# Designing a nanobody against acylphosphatase

A phenylalanine on a helix of the target, an acylphosphatase from Lactobacillaceae, lay against both CDR1 and CDR2 of the starting nanobody.

Target sequence: MITNEIIVHGLVQGVGFRFMTKLVADQLHVFGTVENLANGDVRIVAQADSETMTHFLTKIKASPSPSGHVETMQVRELTDVQPLHSFRVTG

Starting nanobody: QVQLQESGGGLVQAGGSLRLSCTTSGLTSSIAAVSWFRQAPGEEREFVGAIQRSTGDTDYADSVKGRFTISRDNAKNTFYLQMNSLKTEDTAVYYCAAIVRLSSSRPGFYVYWGQGTQVTVSS

Predicted structure:
């Protein structure tokens, strides 16, 4: 189980990105959160096994929303994170 | 394949209400969610809101939150956008989009679009 923070930059707010991210996460059994940041980026916390995390990151990079576009993605592993059991849109 | 038909667009005065319908047909059991988008002349297509088909969970753009409500009638394969307290800036072509699972064994979604229905809000 890996937990990553993912900061997504691009055309990612106002385009259904968070909603589609949750659909992808639920389909892949990824747990975590997604929220809009004040600077226009989207922050995702994702917890999954290594193989699932690779699939998730690939789907996010390609933009889960048909109206969105991902320019950059910054991925940082988090430590000391409790196991999660759902994926939620938090902000 | 999924096919979508929007209906219910028209001319309405500011402050008024309008209900759009999105009737889906074809492989509708594969629909995971339906989303509404809108596009005003000269602008990018904007997310309005979405609903998960199985749970009824919804999400909305900030610009319409509290004024618009998305609902579903699974028996009729129809999704609705109830638009209240309409403003002139809500004038756009409104599209429904079906977010459809690729398969039970492969993650991912296709998106199928309707043709759109014009909503015009006059002052």
């Amino acid at each position: 189980m890996i937990t990553n923070e993912i900061i997504v930059h691009g055309l990612v707010q106002g385009v259904g990105f968070r909603f589609m991210t949750k659909l992808v996460a639920d389909q892949l059994h990824v747990f975590g959160t997604v929220e809009n940041l004040a600077n226009g980026d989207v922050r995702i916390v994702a917890q999954a096994d290594s193989e699932t995390m690779t699939h998730f990151l690939t789907k996010i990079k390609a933009s889960p929303s048909p109206s969105g576009h991902v320019e950059t993605m910054q991925v940082r592993e988090l430590t000391d994170v409790q196991p999660l059991h759902s994926f939620r849109v938090t902000g | 394949q999924v096919q979508l038909q929007e209906s219910g667009g028209g001319l309405v005065q500011a402050g008024g209400s309008l209900r759009l319908s999105c009737t889906t047909s074809g492989l509708t059991s594969s629909i995971a969610a339906v989303s509404w988008f809108r596009q005003a002349p000269g602008e990018e297509r904007e997310f309005v809101g979405a609903i998960q088909r199985s749970t009824g969970d919804t999400d909305y753009a900030d610009s319409v939150k509290g004024r618009f409500t998305i609902s579903r009638d699974n028996a009729k394969n129809t999704f609705y956008l109830q638009m209240n307290s309409l403003k002139t800036e809500d004038t756009a072509v409104y599209y429904c989009a079906a977010i459809v699972r690729l398969s039970s064994s492969r993650p991912g979604f296709y998106v199928y679009w309707g043709q759109g229905t014009q909503v015009t809000v006059s002052s």

All complexes were modelled, and all binding outcomes were predicted from them rather than measured. Numbering is sequential along each chain, not by an antibody scheme, and residues are the binder's unless marked as the target's. A script made each mutant from the running best, which changed only where stated.

## Mutant 1

This mutant had asparagine in place of Ala33, lysine in place of Ile51, histidine in place of Arg106 and leucine in place of Phe109. Ala33 had contacted target Phe19, and Phe109 target Leu23, Val24 and Gln27; the others were peripheral. In the model, the set appeared to compromise binding severely. No reliable pose emerged to explain why.

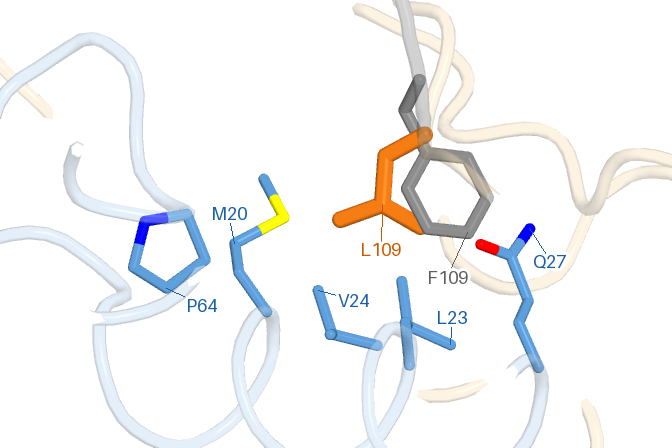
Leucine in place of Phe109 near target Leu23, Val24 and Gln27, with the old side chain gray, the new orange and target residues blue. These views use one predicted model apiece and draw its polar contacts as dashes; the description keeps to bonds found in a majority of the models.

## Mutant 2

CDR2 took leucine in place of Asp59, which had grazed target Arg18 and Phe19. The predicted consequence was much stronger binding, and this became the running best. Leu59 packed against target Arg18, Phe19 and Val89, while Gln52 gained a hydrogen bond to target Lys22. Leucine probably covered this largely nonpolar surface better than a carboxylate could.

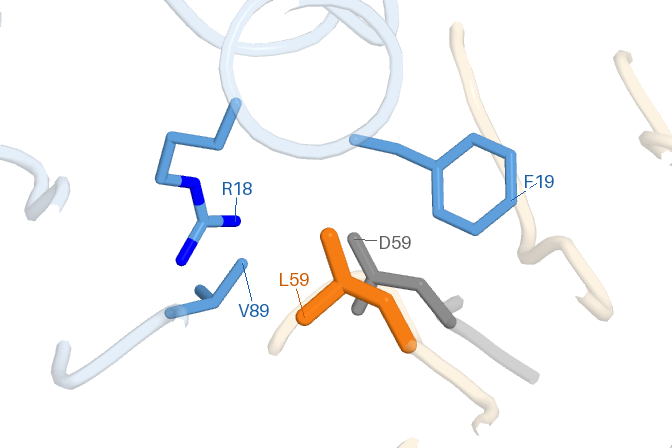
Leucine in place of Asp59, with target Arg18, Phe19 and Val89.

## Mutant 3

Next came leucine in place of Asp57, the CDR2 salt-bridge partner of target Lys22. Were the binder to adopt it, essentially no change in binding would be expected. Leu57 still touched that lysine, though Gln52 lost its hydrogen bond to it. Nonpolar contact may have offset the lost polar interactions.

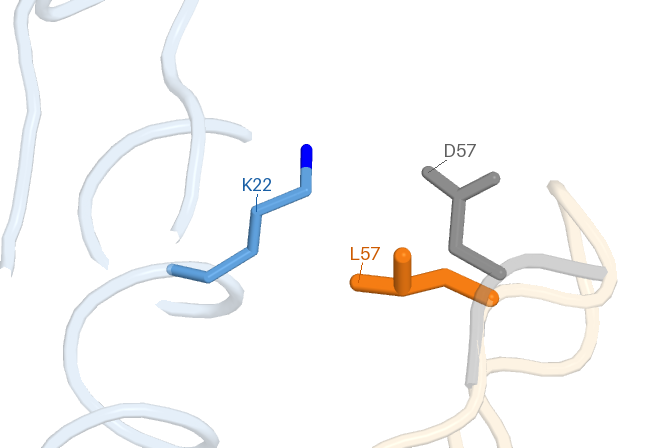
Leucine in place of Asp57, beside target Lys22.

## Mutant 4

The mutations were valine in place of Ala50, alanine in place of Ile99, histidine in place of Arg106 and isoleucine in place of Pro107. On the target, Ala50 had met Phe19, Ile99 Met20 and Leu23, and Pro107 Gln27 and Leu28; Arg106 had brushed Gln27. Here predicted binding fell sharply. Ile107 reached target His55 and Lys59, but Ala99 lost target Leu23, and Gln52 its bonds to target Lys22 and Asp26. Central losses perhaps outweighed peripheral gains.

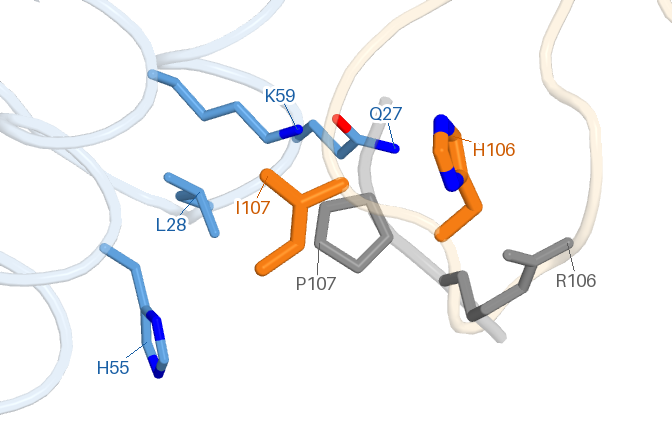
Isoleucine in place of Pro107 and histidine in place of Arg106, with target Gln27, Leu28, His55 and Lys59.

## Mutant 5

CDR2 received phenylalanine in place of Gln52, which had touched target Phe19 and Leu23 and hydrogen-bonded to target Lys22 and Asp26. By the calculation, this appeared to weaken binding. The ring kept the packing but could not make those bonds, and Asp57 lost its salt bridge. The position seemed to need its polar amide.

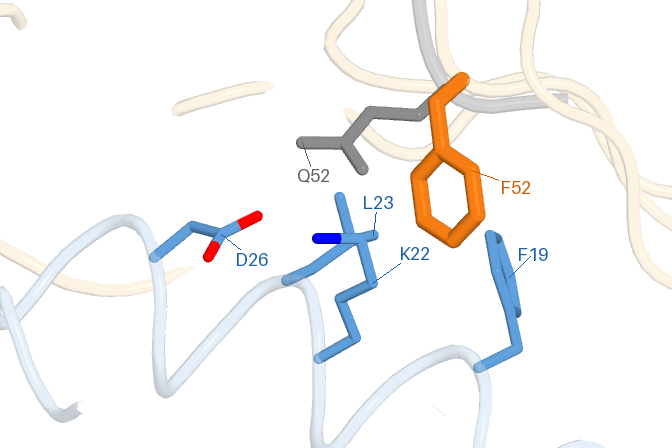
Phenylalanine in place of Gln52, among target Phe19, Lys22, Leu23 and Asp26.

## Mutant 6

CDR1 took tyrosine in place of Ala33, which had rested against target Phe19 and Leu23. What followed was a steep fall in predicted binding. The nanobody could not be placed reliably, probably because a space suited to a methyl group could not hold a ring.

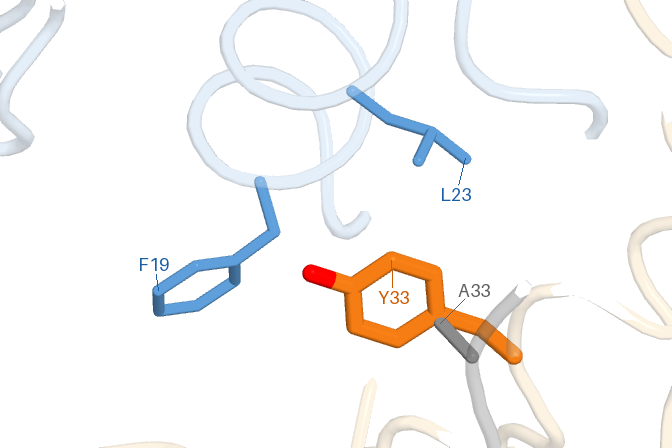
Tyrosine in place of Ala33, with target Phe19 and Leu23.

## Mutant 7

CDR3 had leucine in place of Ile99, a neighbour of target Met20 and Leu23. With this mutation, the binder would be expected to bind less well. Leu99 kept only the methionine contact, which Phe109 lost. Since the two side chains are isomers, shape probably mattered.

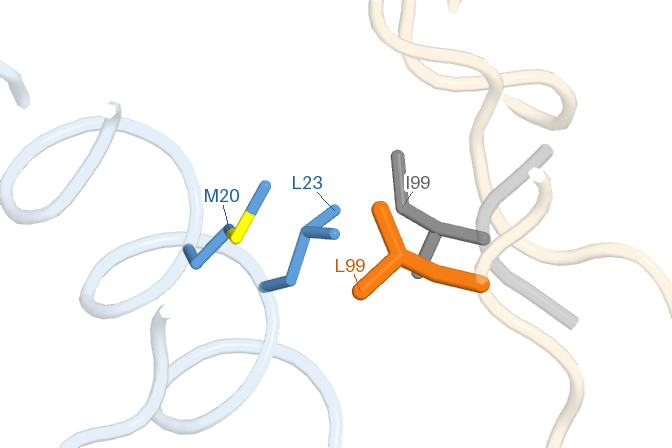
Leucine in place of Ile99, with target Met20 and Leu23.

## Mutant 8

The mutation was proline in place of Gly108, whose CDR3 backbone had hydrogen-bonded to target Gln27. Here computed binding dropped greatly, with no dependable pose. Proline lacks an amide hydrogen and restricts the backbone, so it could have disrupted either the bond or the loop's shape.

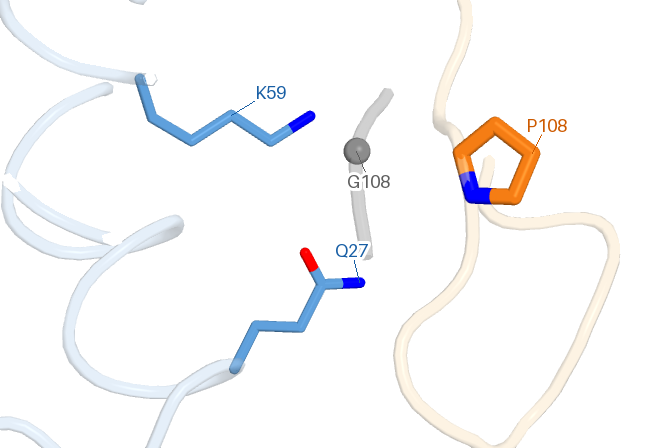
Proline in place of Gly108, laid onto the earlier pose near target Gln27 and Lys59.

## Mutant 9

This mutant combined arginine in place of Ala33, lysine in place of Arg106, valine in place of Pro107 and tyrosine in place of Phe109. The originals had lined the target helix from Phe19 to Leu28, Arg106 only marginally. As modelled, binding appeared to suffer badly, and the pose was uncertain. Crowding at position 33 was plausible, but was not tested separately here.

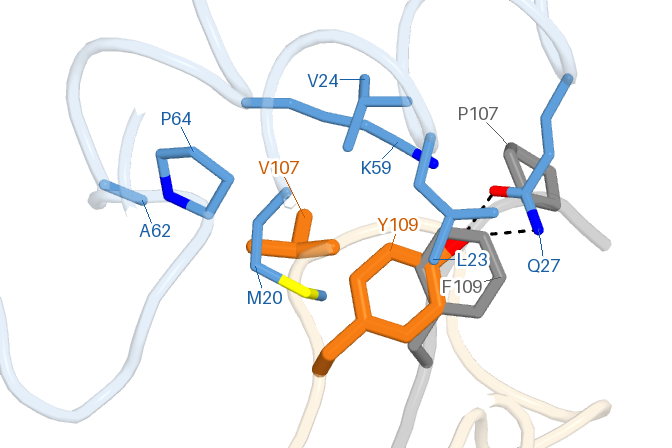
Tyrosine in place of Phe109 and valine in place of Pro107, near target Met20, Leu23, Val24, Gln27 and Lys59.

## Mutant 10

The binder received isoleucine in place of Ala33, glycine in place of Leu59, histidine in place of Arg101 and aspartate in place of Gly108. Ala33 and Leu59 had both touched target Phe19; Gly108 had bonded to target Gln27, which Arg101 skimmed. The computed consequence was far weaker binding. Without a trustworthy pose, the loss could not be apportioned.

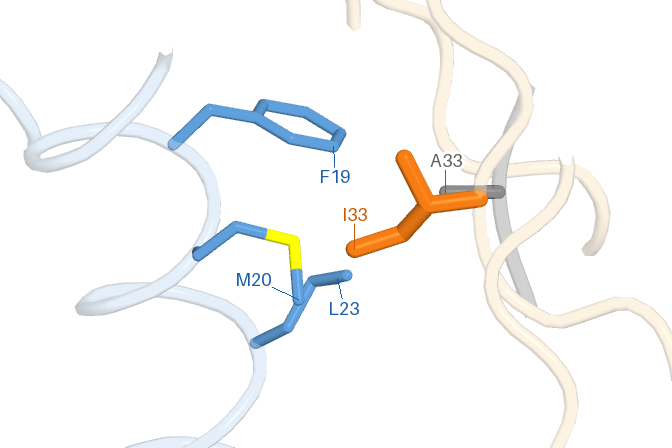
Isoleucine in place of Ala33, laid onto the earlier pose by target Phe19, Met20 and Leu23.

## Mutant 11

Arginine in place of Ala33 accompanied tyrosine in place of Phe109; both originals had contacted target Leu23 and its helical neighbours. Were the binder to take both, the predicted result would be a large loss of binding. No convincing pose formed. Bulk at position 33 could have sufficed, leaving the tyrosine's effect unknown.

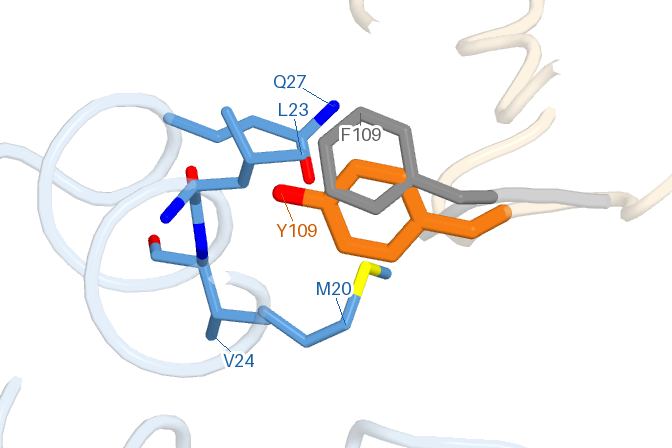
Tyrosine in place of Phe109, laid onto the earlier pose by target Met20, Leu23, Val24 and Gln27.

## Mutant 12

CDR2 took leucine in place of Ile51, which had grazed target Phe19, and threonine in place of Asp57, salt-bridged to target Lys22. Here the pair raised predicted binding, giving a new running best. Leu51 remained marginal, and Thr57 touched the lysine without a charge pair. The contacts did not explain the gain.

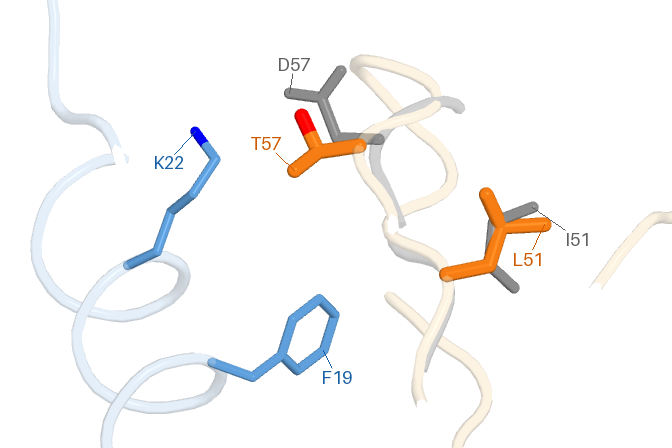
Threonine in place of Asp57 and leucine in place of Ile51, with target Phe19 and Lys22.

## Mutant 13

Tyrosine in place of Gln52 came with methionine in place of Phe109. Gln52 had bonded to target Lys22 and Asp26, and Phe109 had spanned target Met20, Leu23, Val24 and Gln27. In the prediction, binding appeared greatly compromised. Tyr52 made neither bond, Met109 kept only target Leu23 and Val24, and Gly108 lost its backbone bond. Either mutation could have contributed.

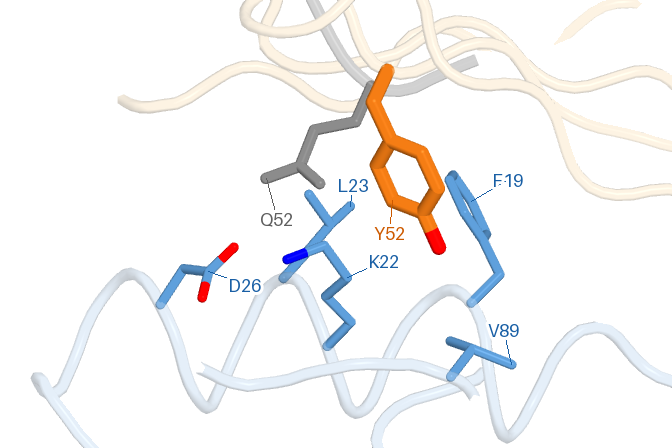
Tyrosine in place of Gln52, with target Phe19, Lys22, Leu23 and Asp26.

## Mutant 14

This mutant carried asparagine in place of Ala33, valine in place of Ala50, lysine in place of Arg106 and isoleucine in place of Pro107. Both alanines had touched target Phe19, Arg106 had brushed target Gln27, and Pro107 had met target Gln27, Leu28 and Lys59. The outcome was much poorer predicted binding, without a settled pose. Crowding around target Phe19 was one possible cause.

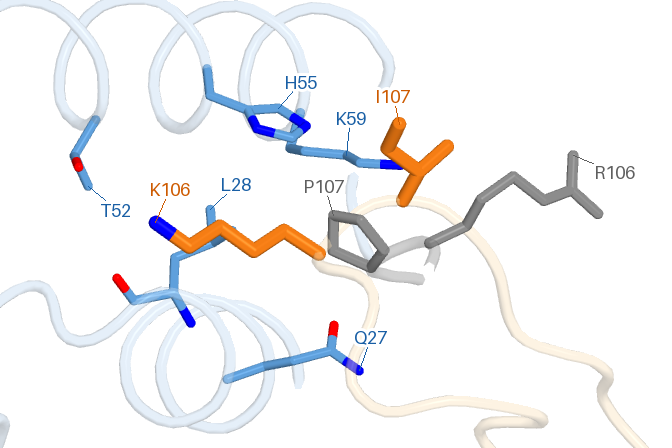
Isoleucine in place of Pro107 and lysine in place of Arg106, laid onto the earlier pose near target Gln27, Leu28 and Lys59.

## Mutant 15

CDR1 had aspartate in place of Ala32, which had made no lasting target contact. If the binder took it on, predicted binding would stay about level. Asp32 made no lasting contact either, which probably explained the tolerance.

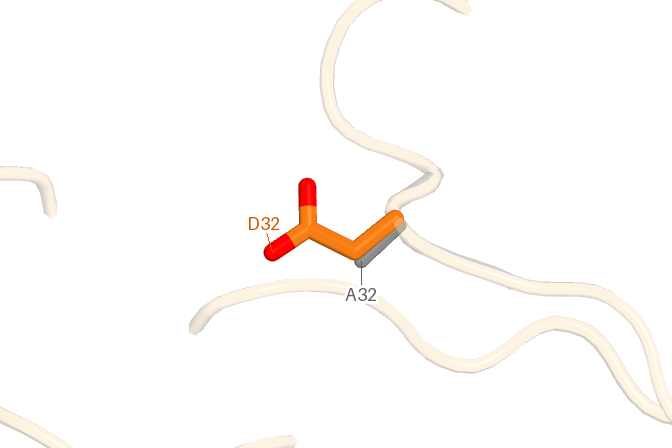
Aspartate in place of Ala32, with no target residue near enough to draw.

## Mutant 16

Phenylalanine in place of Ala50 joined tyrosine in place of Pro107. Ala50 had touched target Phe19, and Pro107 target Gln27, Leu28 and Lys59. Here modelled binding fell steeply. The nanobody shifted, with Phe50 against target Lys22 and Leu23, and Tyr107 against target Leu28, Glu51 and His55. The original pose perhaps could not accommodate the added bulk.

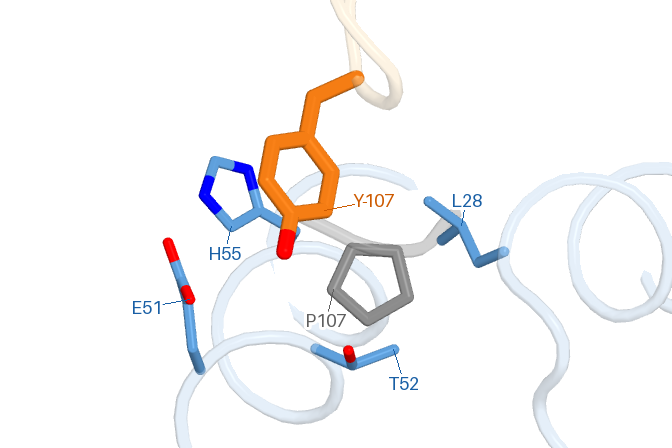
Tyrosine in place of Pro107 near target Leu28, Glu51 and His55, with the old binder laid onto the new pose.

## Mutant 17

Tyrosine in place of Pro107, the neighbour of target Gln27 and Leu28, now came with asparagine in place of Leu59, which had covered target Arg18, Phe19 and Val89. According to the model, binding appeared to weaken. Asn59 held no steady contact, and Tyr107 again reached target Glu51 and His55 in an altered pose. The shared tyrosine may have driven both shifts, but was never tried alone.

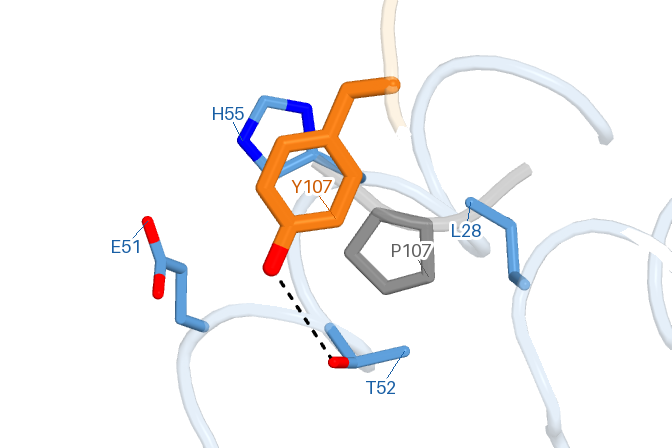
Tyrosine in place of Pro107 by target Leu28, Glu51 and His55, with the old binder overlaid on the new pose.

## Mutant 18

The mutations were valine in place of Leu51, glycine in place of Thr55, leucine in place of Thr57 and tryptophan in place of Val111. Thr57 had touched target Lys22, and Val111 target Pro66; the others had scarcely reached the target. The predicted consequence was improved binding, making this the running best. Leu57 added target Phe19 and Val89, and Trp111 added target Met20, although Ala33 and Ile99 lost target Leu23, and Gln52 lost target Phe19. Wider nonpolar coverage probably helped, but no single mutation could be credited, and Leu57 alone had earlier been neutral against aspartate.

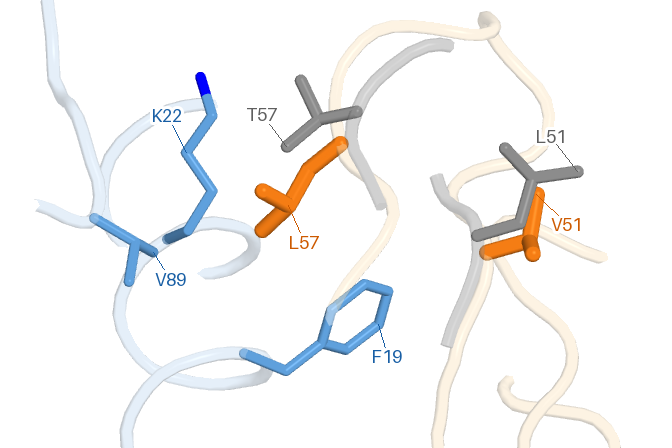
Leucine in place of Thr57 and valine in place of Leu51, with target Phe19, Lys22 and Val89.

## What the predictions favored

Mutant 18 was the overall best, with a confidently modelled interface and far better predicted binding than the start. It differed from the start by Val51, Gly55, Leu57, Leu59 and Trp111.

Final nanobody: QVQLQESGGGLVQAGGSLRLSCTTSGLTSSIAAVSWFRQAPGEEREFVGAVQRSGGLTLYADSVKGRFTISRDNAKNTFYLQMNSLKTEDTAVYYCAAIVRLSSSRPGFYWYWGQGTQVTVSS

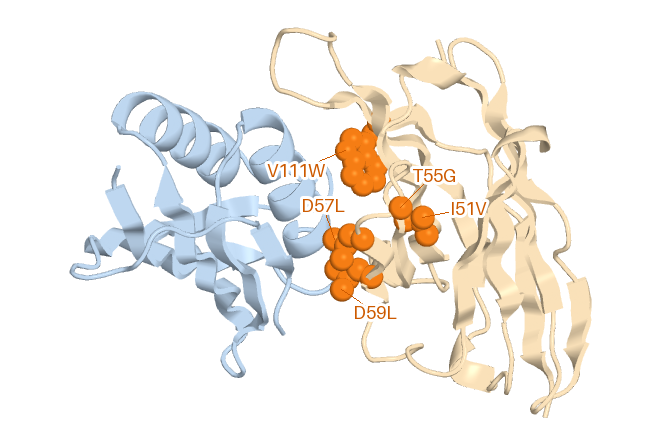
The final complex, target pale blue and binder pale orange, with side chains that differ from the start as orange spheres.

The predictions favored nonpolar cover around target Phe19: small alanines at 33 and probably 50, and leucine at 59, the only isolated gain. Position 57 did not need a charge. Around target Met20 they favored isoleucine at 99 and, on evidence from combined mutations, phenylalanine at 109 and tryptophan at 111. Framework Phe37 and Phe47 rested on the target loop around Val15.

They also favored keeping the hydrogen bonds from Gln52 to target Asp26 and from the Gly108 backbone to target Gln27. They disfavored larger residues at 33, aromatics at 52, proline at 108 and, less certainly, any replacement of Pro107.